# A minibinder against a YdeI/OmpD-associated protein

A tyrosine on the target's N-terminal strand sits where the binder's strand, loop and helix converge. The target is the Bacteriocin-protection, YdeI or OmpD-Associated protein of Owenweeksia hongkongensis, and the binder has 72 residues. All complexes here are modeled, and all binding outcomes are predictions drawn from them, not measurements.

Target sequence: MFHYPHMDIPFEIADALLGESNQVRVIMYLENGAKLHRALKRTKNGETRIALGKSTLKQAKINPDLELSLYLEIDETEFGFEMPEELAEVMRQDPEGDKAFRELKPGLQRSFLHYIVSAKTVDTRIKRSLKLIDNLKQGIISAGTHRQG

Starting binder: QAHYGNWSIDEKGNAIGRVKGIRYAPASEFDPDDNPDLMRVRAKLMAKEMGLDDDDDDDDDDDDEELAALLQ

Modelled complex:
Amino acid sequence: MFHYPHMDIPFEIADALLGESNQVRVIMYLENGAKLHRALKRTKNGETRIALGKSTLKQAKINPDLELSLYLEIDETEFGFEMPEELAEVMRQDPEGDKAFRELKPGLQRSFLHYIVSAKTVDTRIKRSLKLIDNLKQGIISAGTHRQG
Amino acid sequence: QAHYGNWSIDEKGNAIGRVKGIRYAPASEFDPDDNPDLMRVRAKLMAKEMGLDDDDDDDDDDDDEELAALLQ
Repeated sequence: MFHYPHMDIPFEIADALLGESNQVRVIMYLENGAKLHRALKRTKNGETRIALGKSTLKQAKINPDLELSLYLEIDETEFGFEMPEELAEVMRQDPEGDKAFRELKPGLQRSFLHYIVSAKTVDTRIKRSLKLIDNLKQGIISAGTHRQG
Repeated sequence: QAHYGNWSIDEKGNAIGRVKGIRYAPASEFDPDDNPDLMRVRAKLMAKEMGLDDDDDDDDDDDDEELAALLQ
């Protein structure tokens, strides 16, 4: 059975960030310098938490057994995730590609941003950005995932 | 500004505090669109469909095949 790591946020703190909503995008800053774009969510049972994922524990070097200091602010970025410079430049130069990306569901946008950002080299991030945009313009994103619109 | 145990809220509404540790819950309790591991696996699967199967990242996880099954 697969279990997913998360953090419980005190109700009073979560309410200040959520207001009347059941979810809000936040930027979570860790003491070690990590910056993470996540969702703060209220569950059906009233629990307020931020999902992390096992990969986050590795990448942000989080020791799950230790107390963790957090700074949370509302994420006002356009897509709710870090925008790699390489994709931003591709989209700036290609208005049709830019439109195709903006029409994707937000969760899918974030998945692709994550994919591009995870590349170690600029050349790979450029290649991923160009290929993504080309495929979006051609409608190749398939199998239960379609452009919005 | 406001204080709630080990937490405070500043004048802009930003929160500062500590959590005692990481908790775990079944993956089914989380929205796939907000599950970072599923987001990563989804992106890898779609990249393969686009013919963009490169090795320039290091986010492989033993659970990726199990996570891919959850996306189907």

Every substitution is in the binder, and each variant is compared with its parent, the best design so far.

## Strand edges and the helical face

The first variant combines p.Arg23Ile, p.Asp33Val and p.Asp58Ser. Binder Arg23 pairs with the backbone of target His6 and forms a salt bridge with target Asp8, while Asp33 meets target Gly107 and Arg110, and Asp58 touches target Lys120. Predicted binding is reduced. Ile23 keeps the backbone pairing without the salt bridge, and the other two positions all but leave the interface. No single loss can be blamed.

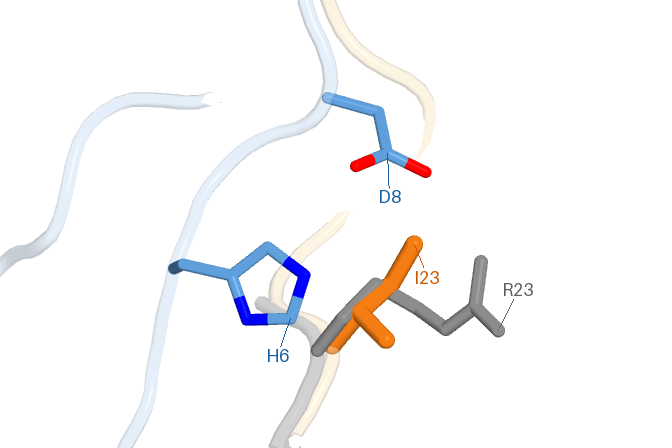
p.Arg23Ile beside target His6 and Asp8, with the old side chain gray, the new one orange and target residues blue. Here and below, any dashes link polar atoms that lie close in one sampled model; the text follows the consensus of the predictions, so the two can differ.

Next come p.Gly13Leu, p.Ile16Arg and p.Ala43Gly. Gly13 grazes target Leu17, Ile16 lies on target Tyr71, and Ala43 rests against target Ser111 and Tyr115. This variant is more likely to bind, by the model, and becomes the parent. Leu13 reaches target Ile74, Arg16 still lies on Tyr71, and Gly43 makes only faint contact. The added hydrophobic packing is a plausible cause, though it is not isolated.

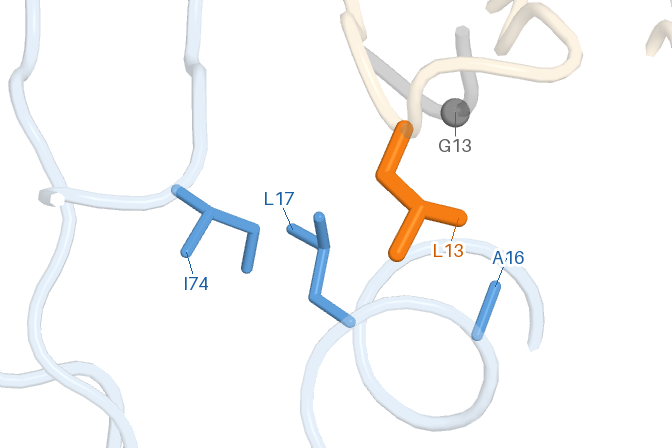
p.Gly13Leu with target Ala16, Leu17 and Ile74.

p.Leu52Met alters a loop residue that packs against target Tyr115, Lys131 and Leu132 and hydrogen-bonds to Tyr115 through its backbone. The substitution is predicted to boost binding and is carried forward. Met52 has the same partners, so its own contacts do not explain the gain. Its flexible chain may let the adjacent helix settle, since binder Lys44 now reaches target Tyr115 and binder Met46 reaches target Ser111 and Ser142.

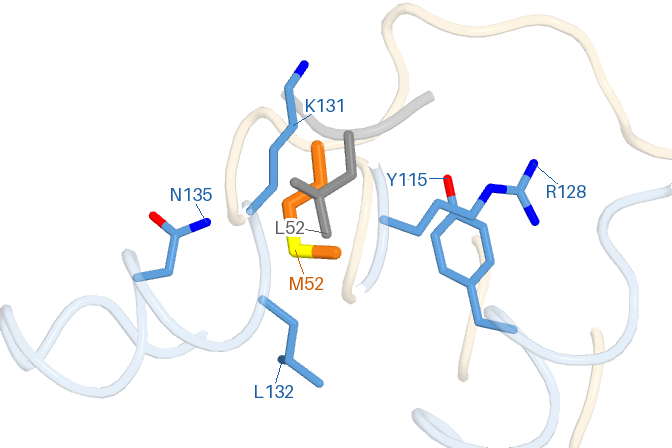
p.Leu52Met among target Tyr115, Arg128, Lys131, Leu132 and Asn135.

## The paired strands

p.Ala15Arg replaces a small strand residue whose backbone bonds to target Leu72. The predicted effect is strongly negative. Arg15 makes no lasting contact, and binder Tyr4 and Ile9 lose packing on the target helix bearing Glu12, Ile13 and Leu17. A long, charged side chain probably cannot fit while the strands stay paired.

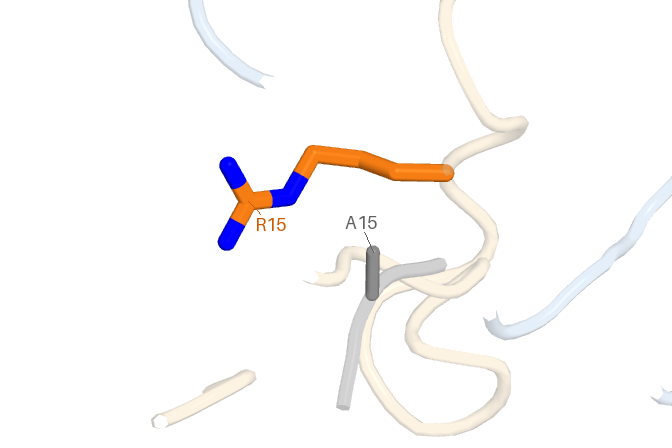
p.Ala15Arg, with the old binder laid onto the new pose and no target residue near enough to draw.

p.Ile22Tyr, p.Tyr24Trp and p.Ala25Lys come together. Ile22 touches target Pro5, Met7 and Pro64, Tyr24 covers target His3 to Pro5, and Ala25 pairs with the backbone of target Tyr4. The set is predicted to be deleterious. Both new aromatics reach additional residues, but Tyr22 leaves target Met7. Lys25 forms a salt bridge with target Glu47 while sitting near target Arg49, where repulsion may offset the gains.

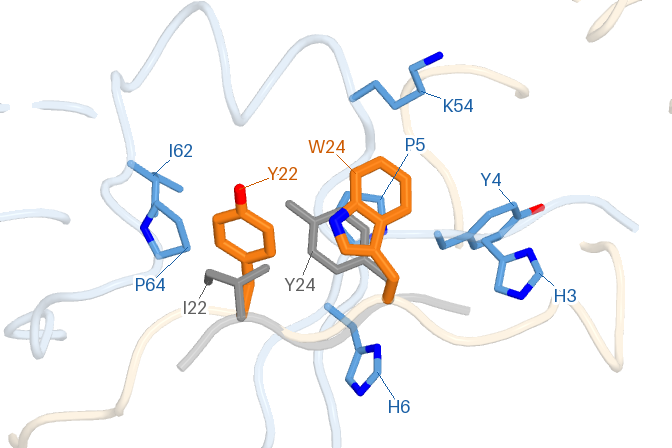
p.Ile22Tyr and p.Tyr24Trp near target His3 to His6, Lys54, Ile62 and Pro64.

Another variant carries p.Val19Ile, p.Pro36Gln and p.Lys44Trp. Val19 packs on target Met7 and Leu70 and pairs with target Leu68, Pro36 nestles against target Arg38, Leu52 and Gly53, and Lys44 touches target Tyr115. By the model, it is less likely to bind. Ile19 and Trp44 keep their partners, whereas Gln36 trades Leu52 and Gly53 for a hydrogen bond to target His114. That trade is a possible cause.

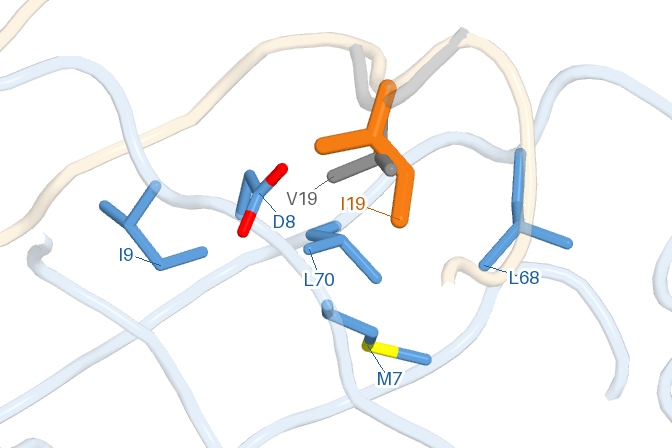
p.Val19Ile with target Met7, Asp8, Ile9, Leu68 and Leu70.

## The first helix and its acidic loops

p.Asp33Tyr, p.Met46Gln and p.Asp53Tyr are tested jointly. Asp33 engages target Arg25 and Arg110, Met46 packs on target Ser111, Phe112 and Ser142, and Asp53 brushes target Tyr115. Predicted binding is greatly reduced. The binder shifts, neither tyrosine finds a steady partner, and Gln46 ends up at the backbone of target His6. Losing a salt bridge and a hydrophobic anchor together may unseat the helix.

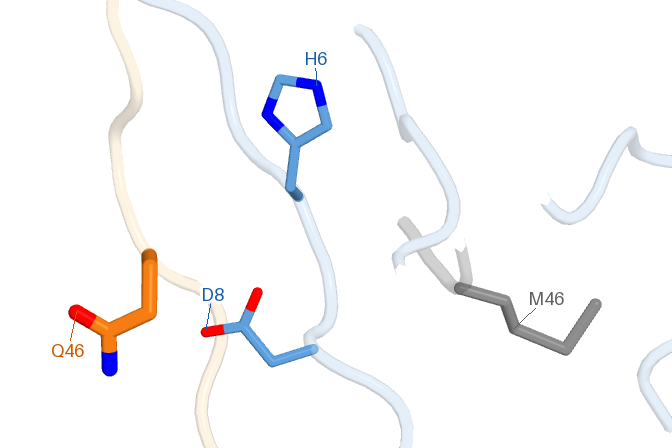
p.Met46Gln near target His6 and Asp8, with the old binder laid onto the new pose.

In the variant with p.Arg23Tyr, p.Ala27Val and p.Gly43Asp, the outgoing Arg23 contacts target His6 and Asp8, Ala27 meets target Phe2 and Tyr4, and Gly43 skims target Ser111 and Tyr115. These changes are predicted to diminish binding sharply. Tyr23 loses the salt bridge, Val27 adds packing on Phe2, and Asp43 hydrogen-bonds to target His114. A carboxylate between closely apposed helices may be costly.

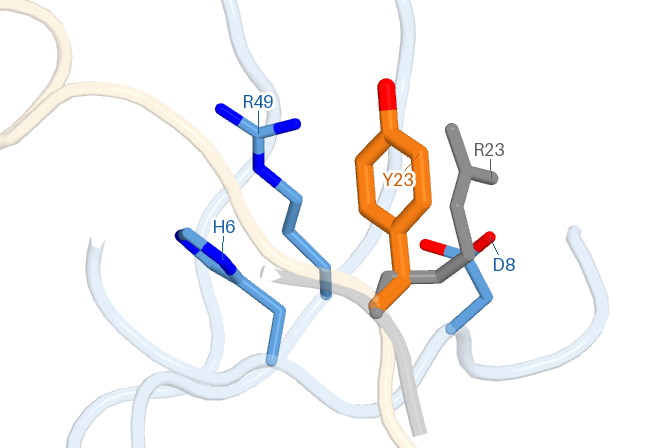
p.Arg23Tyr beside target His6, Asp8 and Arg49.

p.Pro36Tyr changes only the proline lying against target Arg38, Leu52 and Gly53. The predicted effect is negative. Like glutamine earlier, tyrosine hydrogen-bonds to target His114 and gives up Leu52 and Gly53, although it also reaches target Phe81. Proline probably suits this spot because it is compact and favors the start of a helix.

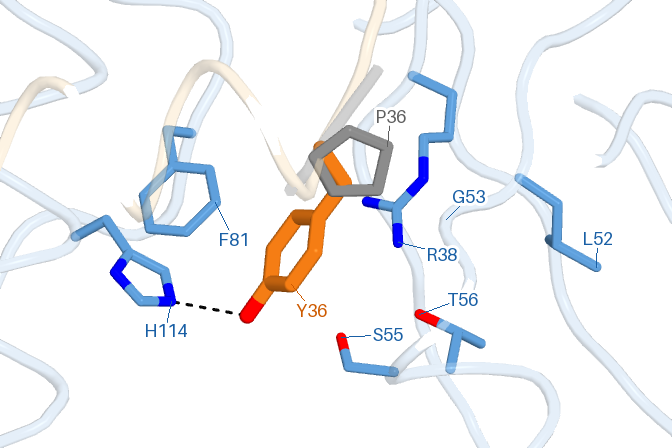
p.Pro36Tyr with target Arg38, Leu52, Gly53, Phe81 and His114.

p.Glu29Tyr, p.Asp37Asn and p.Asp57Tyr each remove a carboxylate. Glu29 forms a salt bridge with target Arg49, Asp37 hydrogen-bonds to target Lys54 and Ser55, and Asp57 does so to target Lys120 and Thr124. The variant is far less likely to bind, by the model. The pose moves, both tyrosines are largely disengaged, and Asn37 retains only packing on target Tyr4. These acids likely help position the binder on a basic surface.

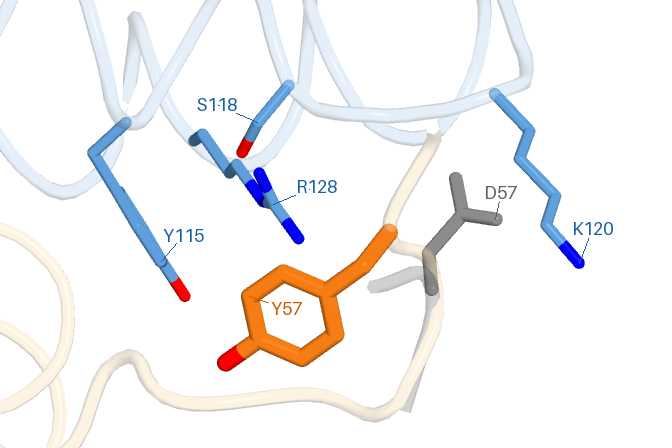
p.Asp57Tyr near target Tyr115, Ser118, Lys120 and Arg128, with the old binder laid onto the new pose.

## The sheet and neighboring contacts

Next are p.Tyr4Ala, p.Gly17Asn and p.Ala27Pro. Binder Tyr4 packs on target Glu12 and Ile13, while Gly17 and Ala27 make backbone bonds to target Leu70 and Phe2, respectively. The combination is predicted to be highly deleterious. Ala4 hardly reaches the target, and Pro27, lacking an amide hydrogen, loses the Phe2 bond. Asn17 stays paired and touches target Ile13, perhaps crowding binder Trp7, which sheds several partners.

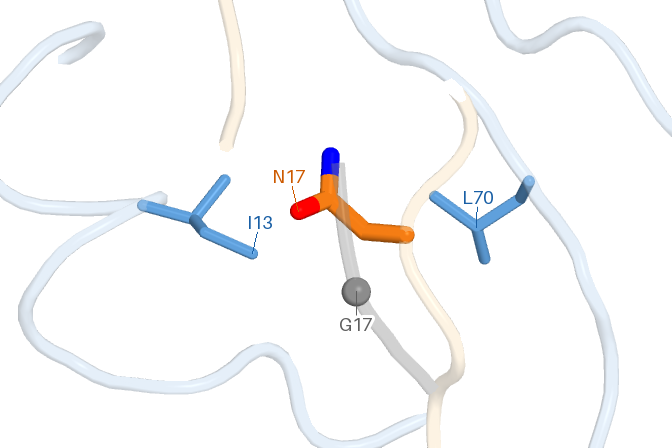
p.Gly17Asn with target Ile13 and Leu70.

p.Asp34Tyr, p.Gly43Phe and p.Asp53Ile all add bulk. Asp34 forms a salt bridge with target Lys41 and touches target Ala51, while Gly43 and Asp53 sit lightly by target Tyr115. Predicted binding is steeply reduced. Tyr34 touches Lys41 and target Gln23 without a salt bridge, Phe43 packs on target Ser111, Phe112 and Tyr115, and Ile53 also meets Tyr115. The lost charge or crowding at position 43 may outweigh this packing.

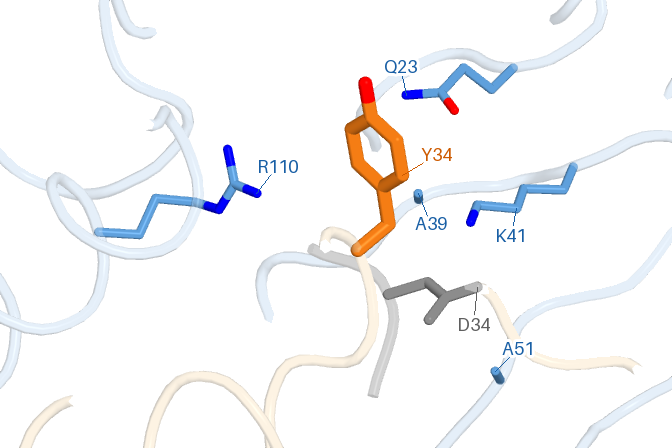
p.Asp34Tyr among target Gln23, Ala39, Lys41, Ala51 and Arg110.

p.Trp7Phe, p.Leu13Gly and p.Leu70Arg follow. Trp7 spans target Ile9, Pro10, Ile13, Leu70 and Leu72, Leu13 packs on target Ala16 and Ile74, and binder Leu70 has no stable partner. The predicted effect is large and negative. Phe7 no longer reaches target Ile9 or Leu72, and Gly13 and Arg70 scarcely touch the target. Thinner coverage of the hydrophobic patch is the likely reason.

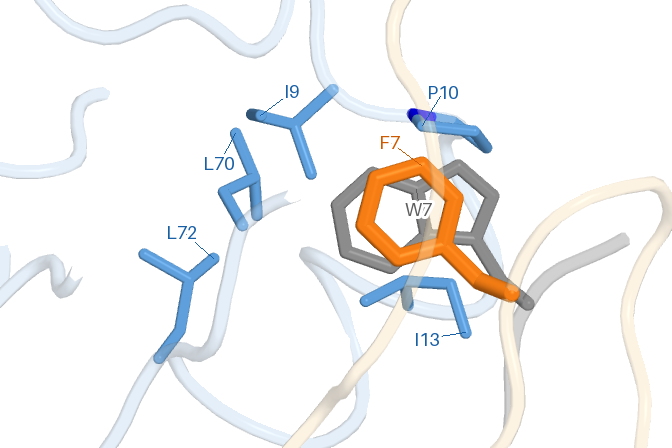
p.Trp7Phe with target Ile9, Pro10, Ile13, Leu70 and Leu72.

p.Arg23Tyr now appears alone, replacing the arginine that contacts target His6 and Asp8. Predicted binding is essentially unchanged, and the parent stays. Tyr23 keeps the backbone pairing and packs on both residues, so the salt bridge seems dispensable. The earlier sharp decline therefore points toward p.Ala27Val, p.Gly43Asp or the combination.

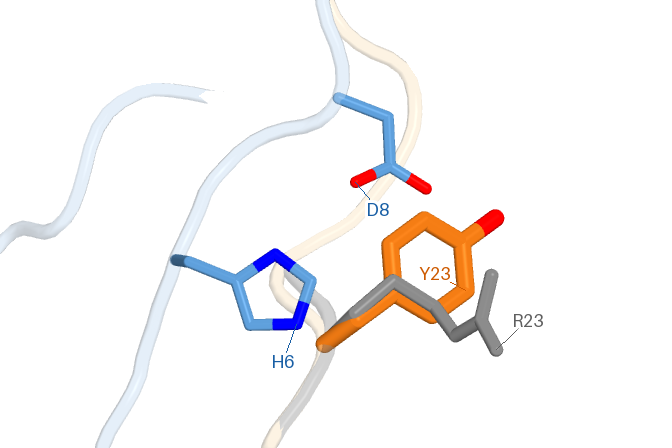
p.Arg23Tyr next to target His6 and Asp8.

## The helices and the acidic linker

p.Arg40Lys swaps a residue that packs on target His114. It is predicted to diminish binding. Lys40 touches the same histidine, so the local contacts offer little explanation. Arginine's flat guanidinium group may lie better against the ring.

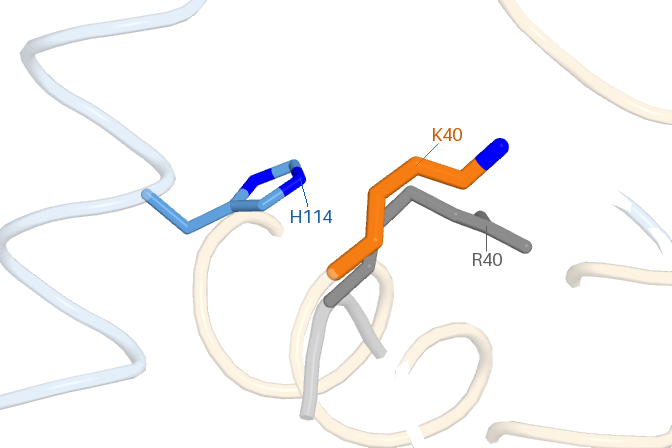
p.Arg40Lys beside target His114.

p.Ala25Leu, p.Asp58Glu and p.Asp63Phe are combined. Ala25 pairs with target Tyr4, Asp58 bonds to target Ser118 and Arg128, and Asp63 engages target Phe2, Tyr4 and Lys54. The model rates this variant less likely to bind. Leu25 adds packing on target His6 and Arg49, but Glu58 and Phe63 have no steady contacts. Since Glu58 keeps the charge, side-chain length may matter too.

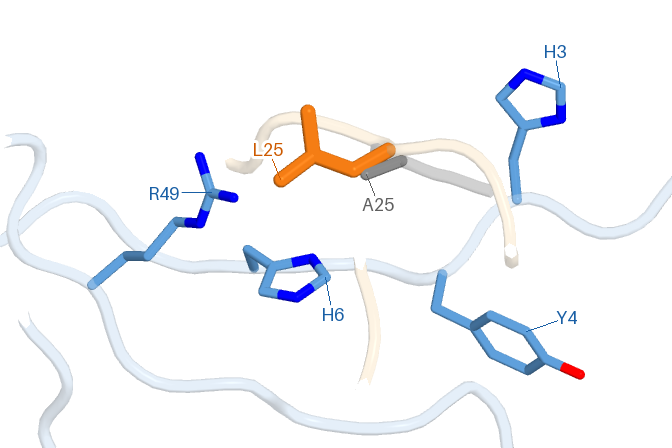
p.Ala25Leu with target His3, Tyr4, His6 and Arg49.

p.Leu71Glu changes a residue near the binder's end that just grazes target Arg147. The substitution is predicted to be deleterious. Glu71 forms no lasting contact, even with that arginine, and the result has no clear local explanation.

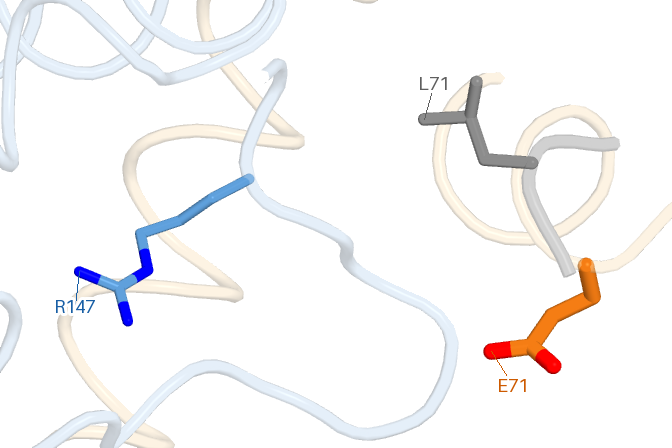
p.Leu71Glu and target Arg147.

## The whole interface

The best design carries p.Gly13Leu, p.Ile16Arg, p.Ala43Gly and p.Leu52Met. By the model it is much more likely to bind than the starting binder, and its interface is predicted with confidence.

Final binder: QAHYGNWSIDEKLNARGRVKGIRYAPASEFDPDDNPDLMRVRGKLMAKEMGMDDDDDDDDDDDDEELAALLQ

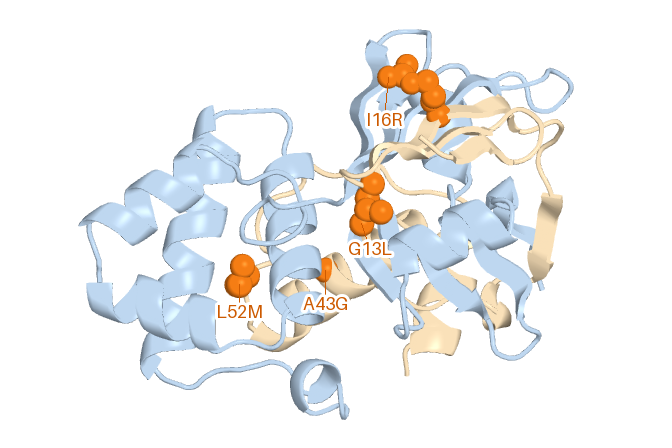
The final complex, with the target pale blue, the binder pale orange and side chains that differ from the start as orange spheres.

The predictions favor a binder that pairs with two target strand edges, Leu68 to Leu72 and Phe2 to His6. Binder position 15 is best left small, whereas position 23 accepts arginine or tyrosine. Large hydrophobic side chains at binder Tyr4, Trp7 and Leu13 cover the patch around target Ile13 and Ile74.

On the helical face around target Phe112, His114 and Tyr115, the predictions favor binder Arg40, methionines at 46 and 52, and a small residue at 43, with Pro36 starting the helix. Acids at binder positions 29, 33, 34, 37, 57, 58 and 63 suit the surrounding basic and polar groups, although they are tested only in combinations. The changes to avoid are bulk along the paired backbone at 15 or at 36, and swapping well-placed acids for aromatics, even where new contacts appear.